# Designing a nanobody against a DUF488 protein

The target is a DUF488 family protein from Roseimicrobium, possibly a single domain of it. The binding site combines a helical face with neighboring loops.

Target sequence: MIRTKSAAEKPSKQDGVRLYVTRFWPRGHGRDECDAWLPNLAPSEKLLRAFLSDKITWAAFSKEYKKEMTKGYGDEGEKNTHMRNSGQKHALKLLKLLAKGQTVTLICSCAPDEKHCHRHLLQALLED

Starting nanobody: EVQLVESGGGLVQAGGSLRLSCVASGINLGDYRTAWYRQPPGNERDWVATIGNNYIPYADSVKGRFTVSRDNAKNTLYLQMNSLEPEDTATYYCWDYLHAIWGQGTLVTVSS

Here is the predicted structure of the unmutated complex.
């Protein structure tokens, strides 16, 4: 099962495996608050800056984030000149397998009730 | 080095007002979104408000009472808090979305 949380929310035993999917480590949080930090599943810095400066819409951000996570997915031997983060397709495959056996919680820095956050897009990609 | 320093916290009577400041260095607050969060004693950090270029949402619990603003010339984010209630007692933090950094916080105590 895949769950999402904000780093501002309190850890719970129901979280299972806790994964920070932030581009940068959120200061003020200890590394013991998660089982792993996977910055390659965060949006690229360029994409983050464009969205956070209101230069692109959520729809445009969502489309580009999904490309960053899945471009070249399953296309072995095809060159991917637009890949910004390496290993994303392999990480997605591993997390899908992990989530079959236990709960995996994806944690980002956004507000707990923020709907426009990549943690929800990543959850949808992993549940697809 | 990115730094956020909150100030303006203190003890205030219920129904009172308080203005918090967050001074930034190493970033320009006018370039992208920043926010206020608060952490009540013994509880999780709760989102209060976000300020971007064309986007200033508030949490339902503070709408109509709190106003966020910024002064780009002073590189300072403000939180004007009116009609304070004991439930507003918390340490208040400003937050930089891009670098994922918090300030050290400023304590607000609202007495009945």

Residues are numbered sequentially along each chain, without an antibody numbering scheme. All structures and binding changes here are computed predictions, not measurements.

Initially, the binder's CDR1 and CDR3 loops meet the helix around target Leu52, CDR3 also reaches target Arg27, and the framework rests on target Ala111. Each round changes the template, meaning the best design so far, and is compared with it.

## Round 1

What does Asp31Glu/Arg33Glu/Asn53Tyr/Ile101Arg do? The variant is predicted to bind more weakly and has no reliable pose. Binder Arg33 forms a salt bridge with target Asp54, which glutamate would turn into repulsion. Arg101 would likewise face target Arg27. Either clash could contribute.

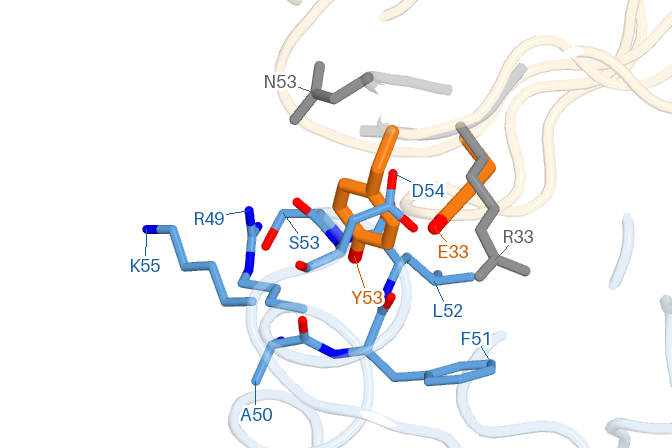
Arg33Glu and Asn53Tyr, overlaid on the template's pose near target Leu52, Ser53 and Asp54, with old side chains gray, new ones orange and target residues blue. These views use one predicted model apiece and draw its polar contacts as dashes; the description keeps to bonds found in a majority of the models.

## Round 2

How does CDR3 take Leu98Phe/His99Gln/Ala100Ile/Ile101Gln? Predicted binding is weaker, with no dependable placement. In the template, binder Leu98 sits against target Leu48, Arg49 and Leu52, while Ala100 makes a backbone hydrogen bond with target Arg27. Larger side chains may unsettle this fit.

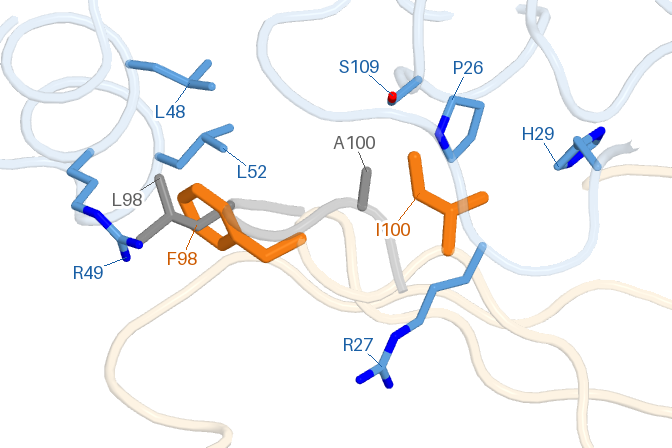
Ala100Ile and Leu98Phe near target Pro26, Arg27, Leu48 and Leu52.

## Round 3

What about Leu98Ile alone? It is predicted to bind more weakly, and its pose is uncertain. Isoleucine is as hydrophobic as leucine but branches closer to the backbone, so shape probably matters against target Leu48, Arg49 and Leu52.

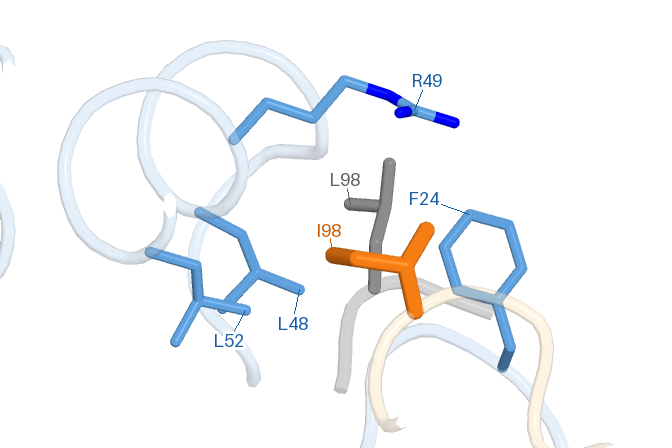
Leu98Ile beside target Phe24, Leu48, Arg49 and Leu52.

## Round 4

Where does Tyr32Asn/Leu98Val/Ala100Leu/Ile101Tyr lead? To weaker predicted binding, without a settled pose. Binder Tyr32 and Leu98 both cover target Leu52, and shrinking them may leave this hydrophobic side chain exposed. The other changes could share the blame.

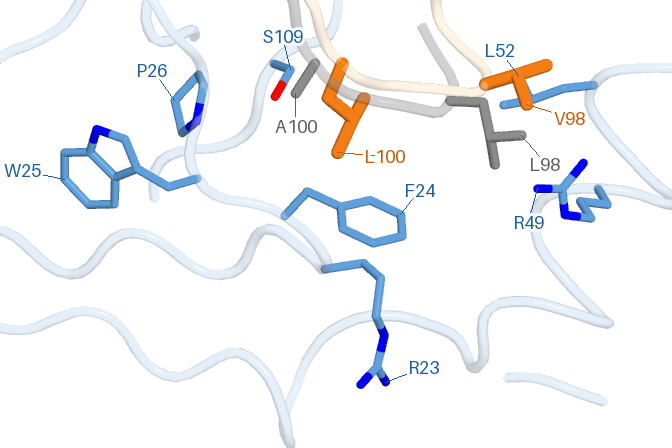
Ala100Leu and Leu98Val, overlaid on the template's pose near target Phe24, Pro26 and Leu52.

## Round 5

How does Asp31Trp/Tyr32Phe/Asn54Ile/Leu98Tyr fare? It is predicted to bind about as tightly, so the template stays.

Binder Tyr98 keeps leucine's contacts, reaches target Phe24 and hydrogen-bonds to target Glu45. Phe32 adds contact with target Arg49, and Ile54 settles against target Asp54, but framework Trp47 leaves target Ala111. Gains and losses may cancel.

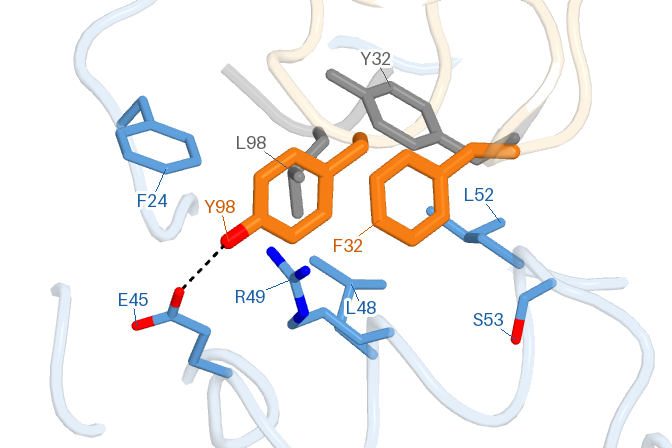
Leu98Tyr and Tyr32Phe beside target Phe24, Glu45, Arg49 and Leu52.

## Round 6

What follows from Tyr55Trp/Leu98Pro/Ala100Ile/Ile101Thr? The variant is predicted to bind more weakly and cannot be placed reliably. Binder Tyr55 only grazes target Glu114, so CDR3 is the likelier cause. Pro98 would constrain that loop and lack leucine's reach toward the target helix.

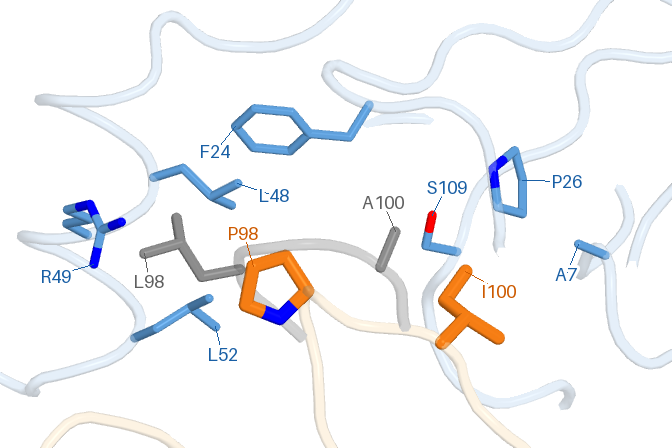
Ala100Ile and Leu98Pro near target Phe24, Pro26, Leu48 and Leu52.

## Round 7

And Tyr55Pro/Tyr97Ser/Leu98Val/Ile101Glu? Binding is predicted to be weaker, with the pose unresolved. Binder Tyr97 and Leu98 both lie against target Leu52, and serine and valine offer less surface. Any attraction between Glu101 and target Arg27 appears insufficient to compensate.

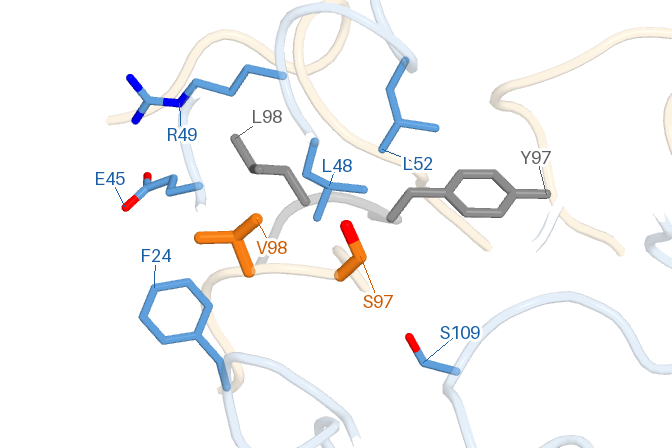
Leu98Val and Tyr97Ser near target Leu48, Arg49 and Leu52.

## Round 8

What happens with Asn54Ile/Ala100Glu? This variant is predicted to bind much more tightly and becomes the template.

The pose shifts. Where binder Ala100 met target Pro26 and Arg27, Glu100 lies against target Thr22 and Arg23 and hydrogen-bonds to the backbone of Arg23 and Phe24. A carboxylate is a good acceptor for a loop's backbone NH groups.

Binder Leu98 gains a backbone hydrogen bond to target Arg23, Trp95 reaches target Cys110, and Ile54 presses on target Asp54, while some framework contacts with target Lys10 and Ala111 disappear. Glu100 looks like the main contributor, since Asn54Ile was also in the neutral round 5, but neither change is tested alone.

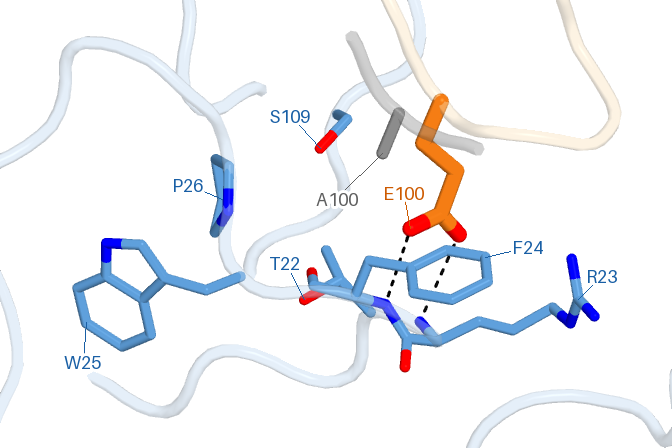
Ala100Glu beside target Thr22, Arg23, Phe24 and Pro26.

## Round 9

What is the effect of Tyr97Leu/His99Trp? Predicted binding is much weaker, and no reliable pose emerges. Binder Tyr97 rests on target Leu52, whereas His99 just brushes target Phe24. A bulky tryptophan beside Glu100 may crowd the loop, or leucine may fit poorly at 97.

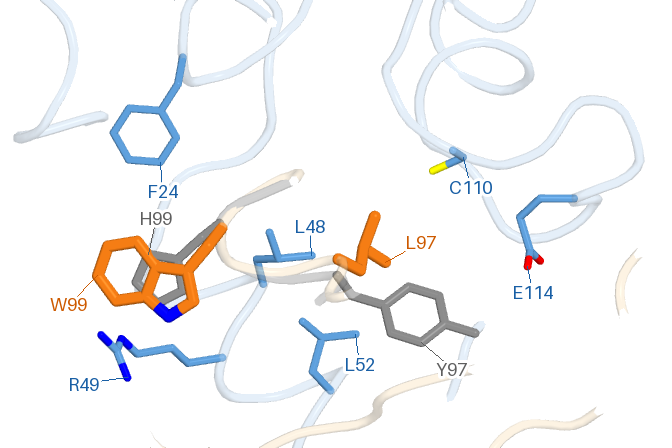
Tyr97Leu and His99Trp near target Phe24, Leu52 and Cys110.

## Round 10

What does Asp31Gln do by itself? It is predicted to bind more tightly and is carried forward.

Like the aspartate, binder Gln31 hardly meets the target, so its own contacts do not explain the gain. The effect may be indirect: binder Tyr32 now hydrogen-bonds to target Arg49, and the backbone of Tyr55 to target Asp54, although Glu100 loses contact with target Thr22.

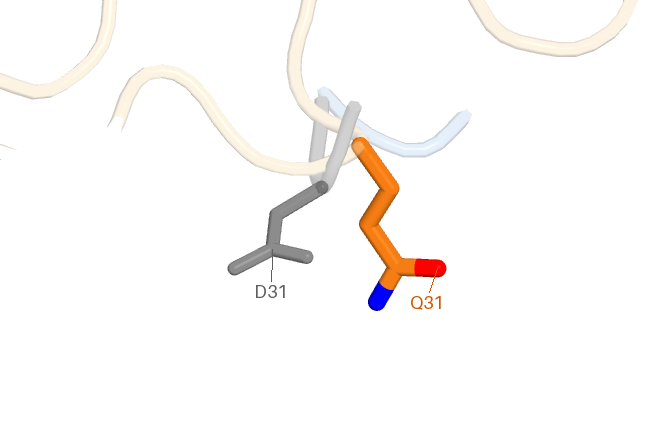
Asp31Gln, with no target residue close enough to be drawn.

## Round 11

How does Leu98Phe perform on this template? It is predicted to bind more weakly. Binder Phe98 keeps leucine's backbone hydrogen bond and helix contacts, and adds packing against target Arg23 and Glu45. These contacts do not explain the loss, a reminder that touching more of the target need not help.

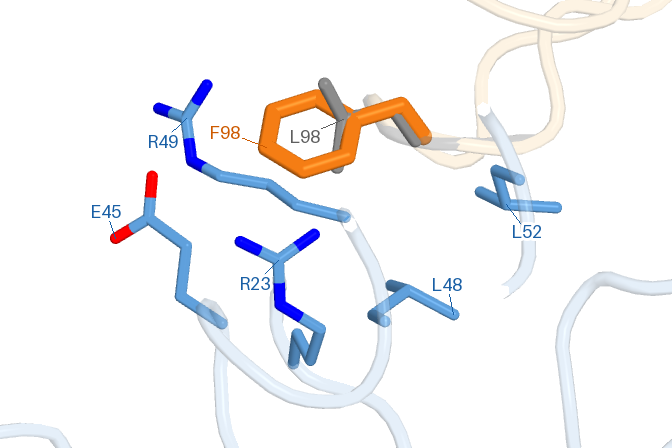
Leu98Phe among target Arg23, Glu45, Leu48, Arg49 and Leu52.

## Round 12

What comes of Arg33Ile? Much weaker predicted binding, with no trustworthy pose. Binder Arg33 lies along target Phe51 and Leu52 and pairs its charge with target Asp54. Isoleucine offers hydrophobic surface but neither the reach nor the charge, suggesting that the salt bridge is an anchor.

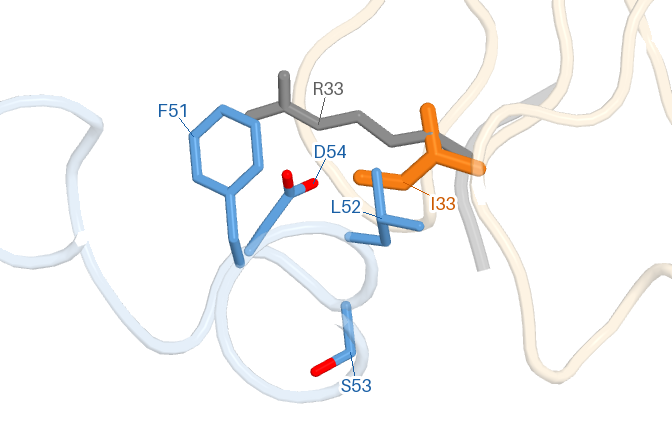
Arg33Ile, overlaid on the template's pose near target Phe51, Leu52 and Asp54.

## Round 13

How does Gln31Glu/Tyr32Pro/Tyr97Lys/Leu98Phe compare? It is predicted to bind more tightly, and all four changes enter the template.

Binder Glu31 makes no lasting contact, and Pro32 gives up target Arg49 but still covers Leu52 and Ser53. Lys97 touches target Cys110 as well as Leu52, plausibly through its long hydrocarbon stem. Arg33 leaves target Phe51, while Glu100 regains target Thr22.

Phe98 makes the same contacts as in round 11, where it was unfavorable. Its new neighbors may accommodate it better or simply outweigh its cost.

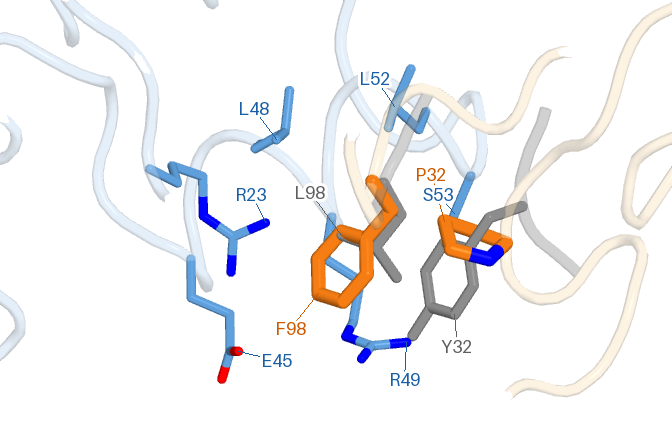
Leu98Phe and Tyr32Pro beside target Arg23, Arg49, Leu52 and Ser53.

## Round 14

What does Arg33Tyr/Phe98Tyr bring? The variant is predicted to bind much more weakly.

Binder Tyr98 adds hydrogen bonds to target Glu45 and Arg49, and Glu31 forms a salt bridge with that arginine. Tyr33 still touches target Leu52, but the hydrogen bond to its backbone and the salt bridge with target Asp54 are gone. Given round 12, losing Arg33 is the likelier cause.

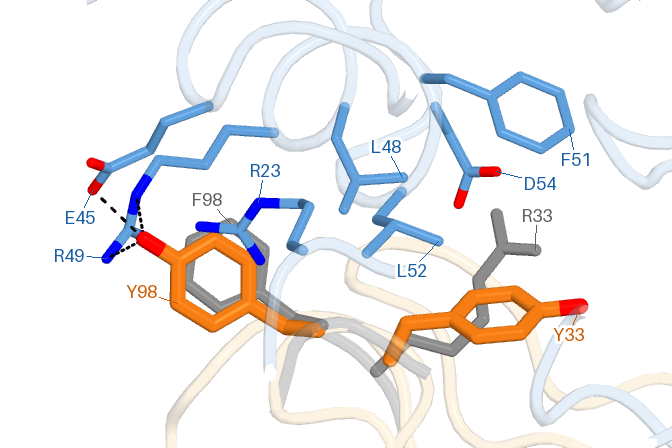
Phe98Tyr and Arg33Tyr near target Glu45, Arg49, Leu52 and Asp54.

## Round 15

Where does Trp95Tyr/Lys97Thr/Phe98Thr/Glu100Asp leave the design? Predicted binding is much weaker, and the pose becomes uncertain. Every change shortens or shrinks a contacting side chain. Binder Asp100 keeps the charge but may fall short of the target's Arg23 and Phe24 backbone, while the others offer less surface to target Leu52 and Cys110.

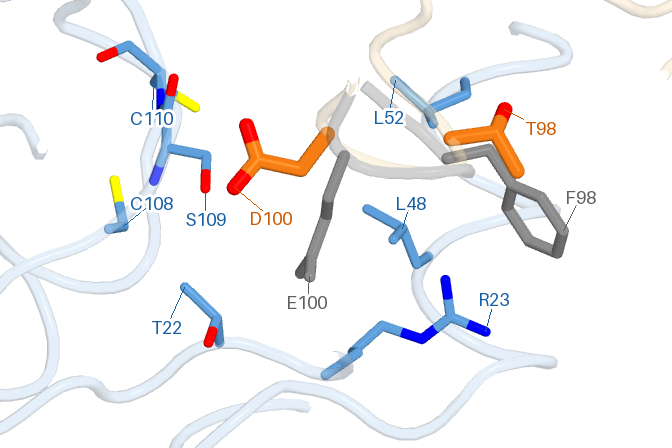
Phe98Thr and Glu100Asp, overlaid on the template's pose near target Thr22, Arg23, Leu48 and Leu52.

## Round 16

What about Phe98Leu/Glu100Leu? It is predicted to bind much more weakly, with no dependable pose. Leucine served at binder position 98 in earlier templates, so suspicion falls on Leu100, whose side chain cannot hydrogen-bond to the backbone of target Arg23 and Phe24.

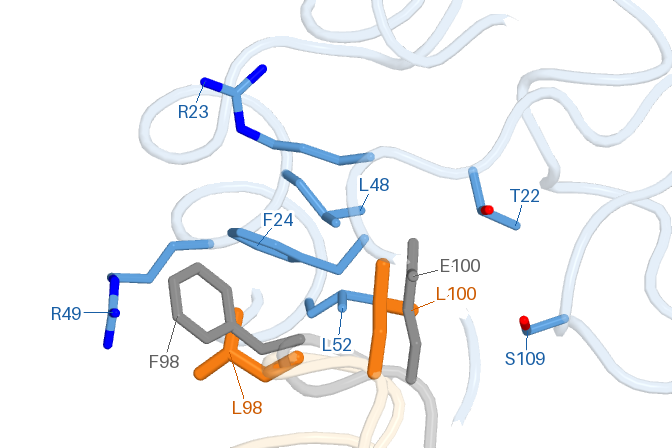
Glu100Leu and Phe98Leu near target Arg23, Phe24, Leu48 and Leu52.

## What this target wants

The best design comes from round 13 and carries Asp31Glu/Tyr32Pro/Asn54Ile/Tyr97Lys/Leu98Phe/Ala100Glu relative to the start. It is predicted to bind much more tightly than the starting nanobody, with moderate confidence in its interface.

Final sequence: EVQLVESGGGLVQAGGSLRLSCVASGINLGEPRTAWYRQPPGNERDWVATIGNIYIPYADSVKGRFTVSRDNAKNTLYLQMNSLEPEDTATYYCWDKFHEIWGQGTLVTVSS

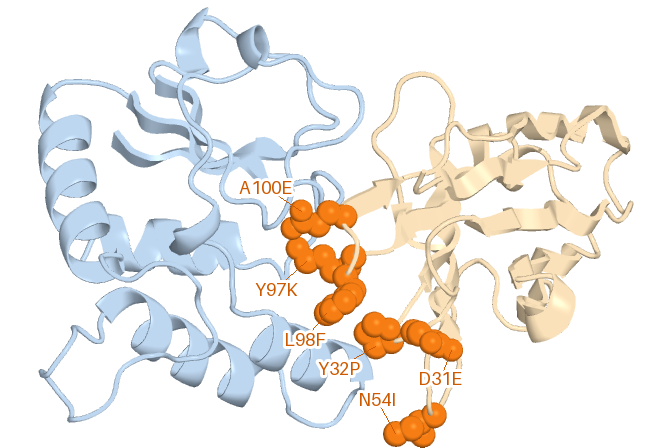
The final complex, with the target pale blue, the binder pale orange and side chains that differ from the start as orange spheres.

The predictions favor two polar anchors on the binder: arginine at 33, paired with target Asp54, and glutamate at 100, against the backbone of target Arg23 and Phe24. The evidence for arginine is more direct, because its replacement is tested alone.

They also favor covering target Leu52 with binder positions 32, 97 and 98. Proline, lysine and phenylalanine work there as a set, although leucine is preferred at 98 in the earlier tyrosine-containing template. Binder Trp95 supports the interface at target Ser109 and Cys110, and Ile101 at target Arg27.

The predictions argue against replacing Arg33 and against small or beta-branched residues at 98. Leucine, isoleucine and aspartate at 100 also appear only in variants predicted to bind more weakly, though always alongside other changes.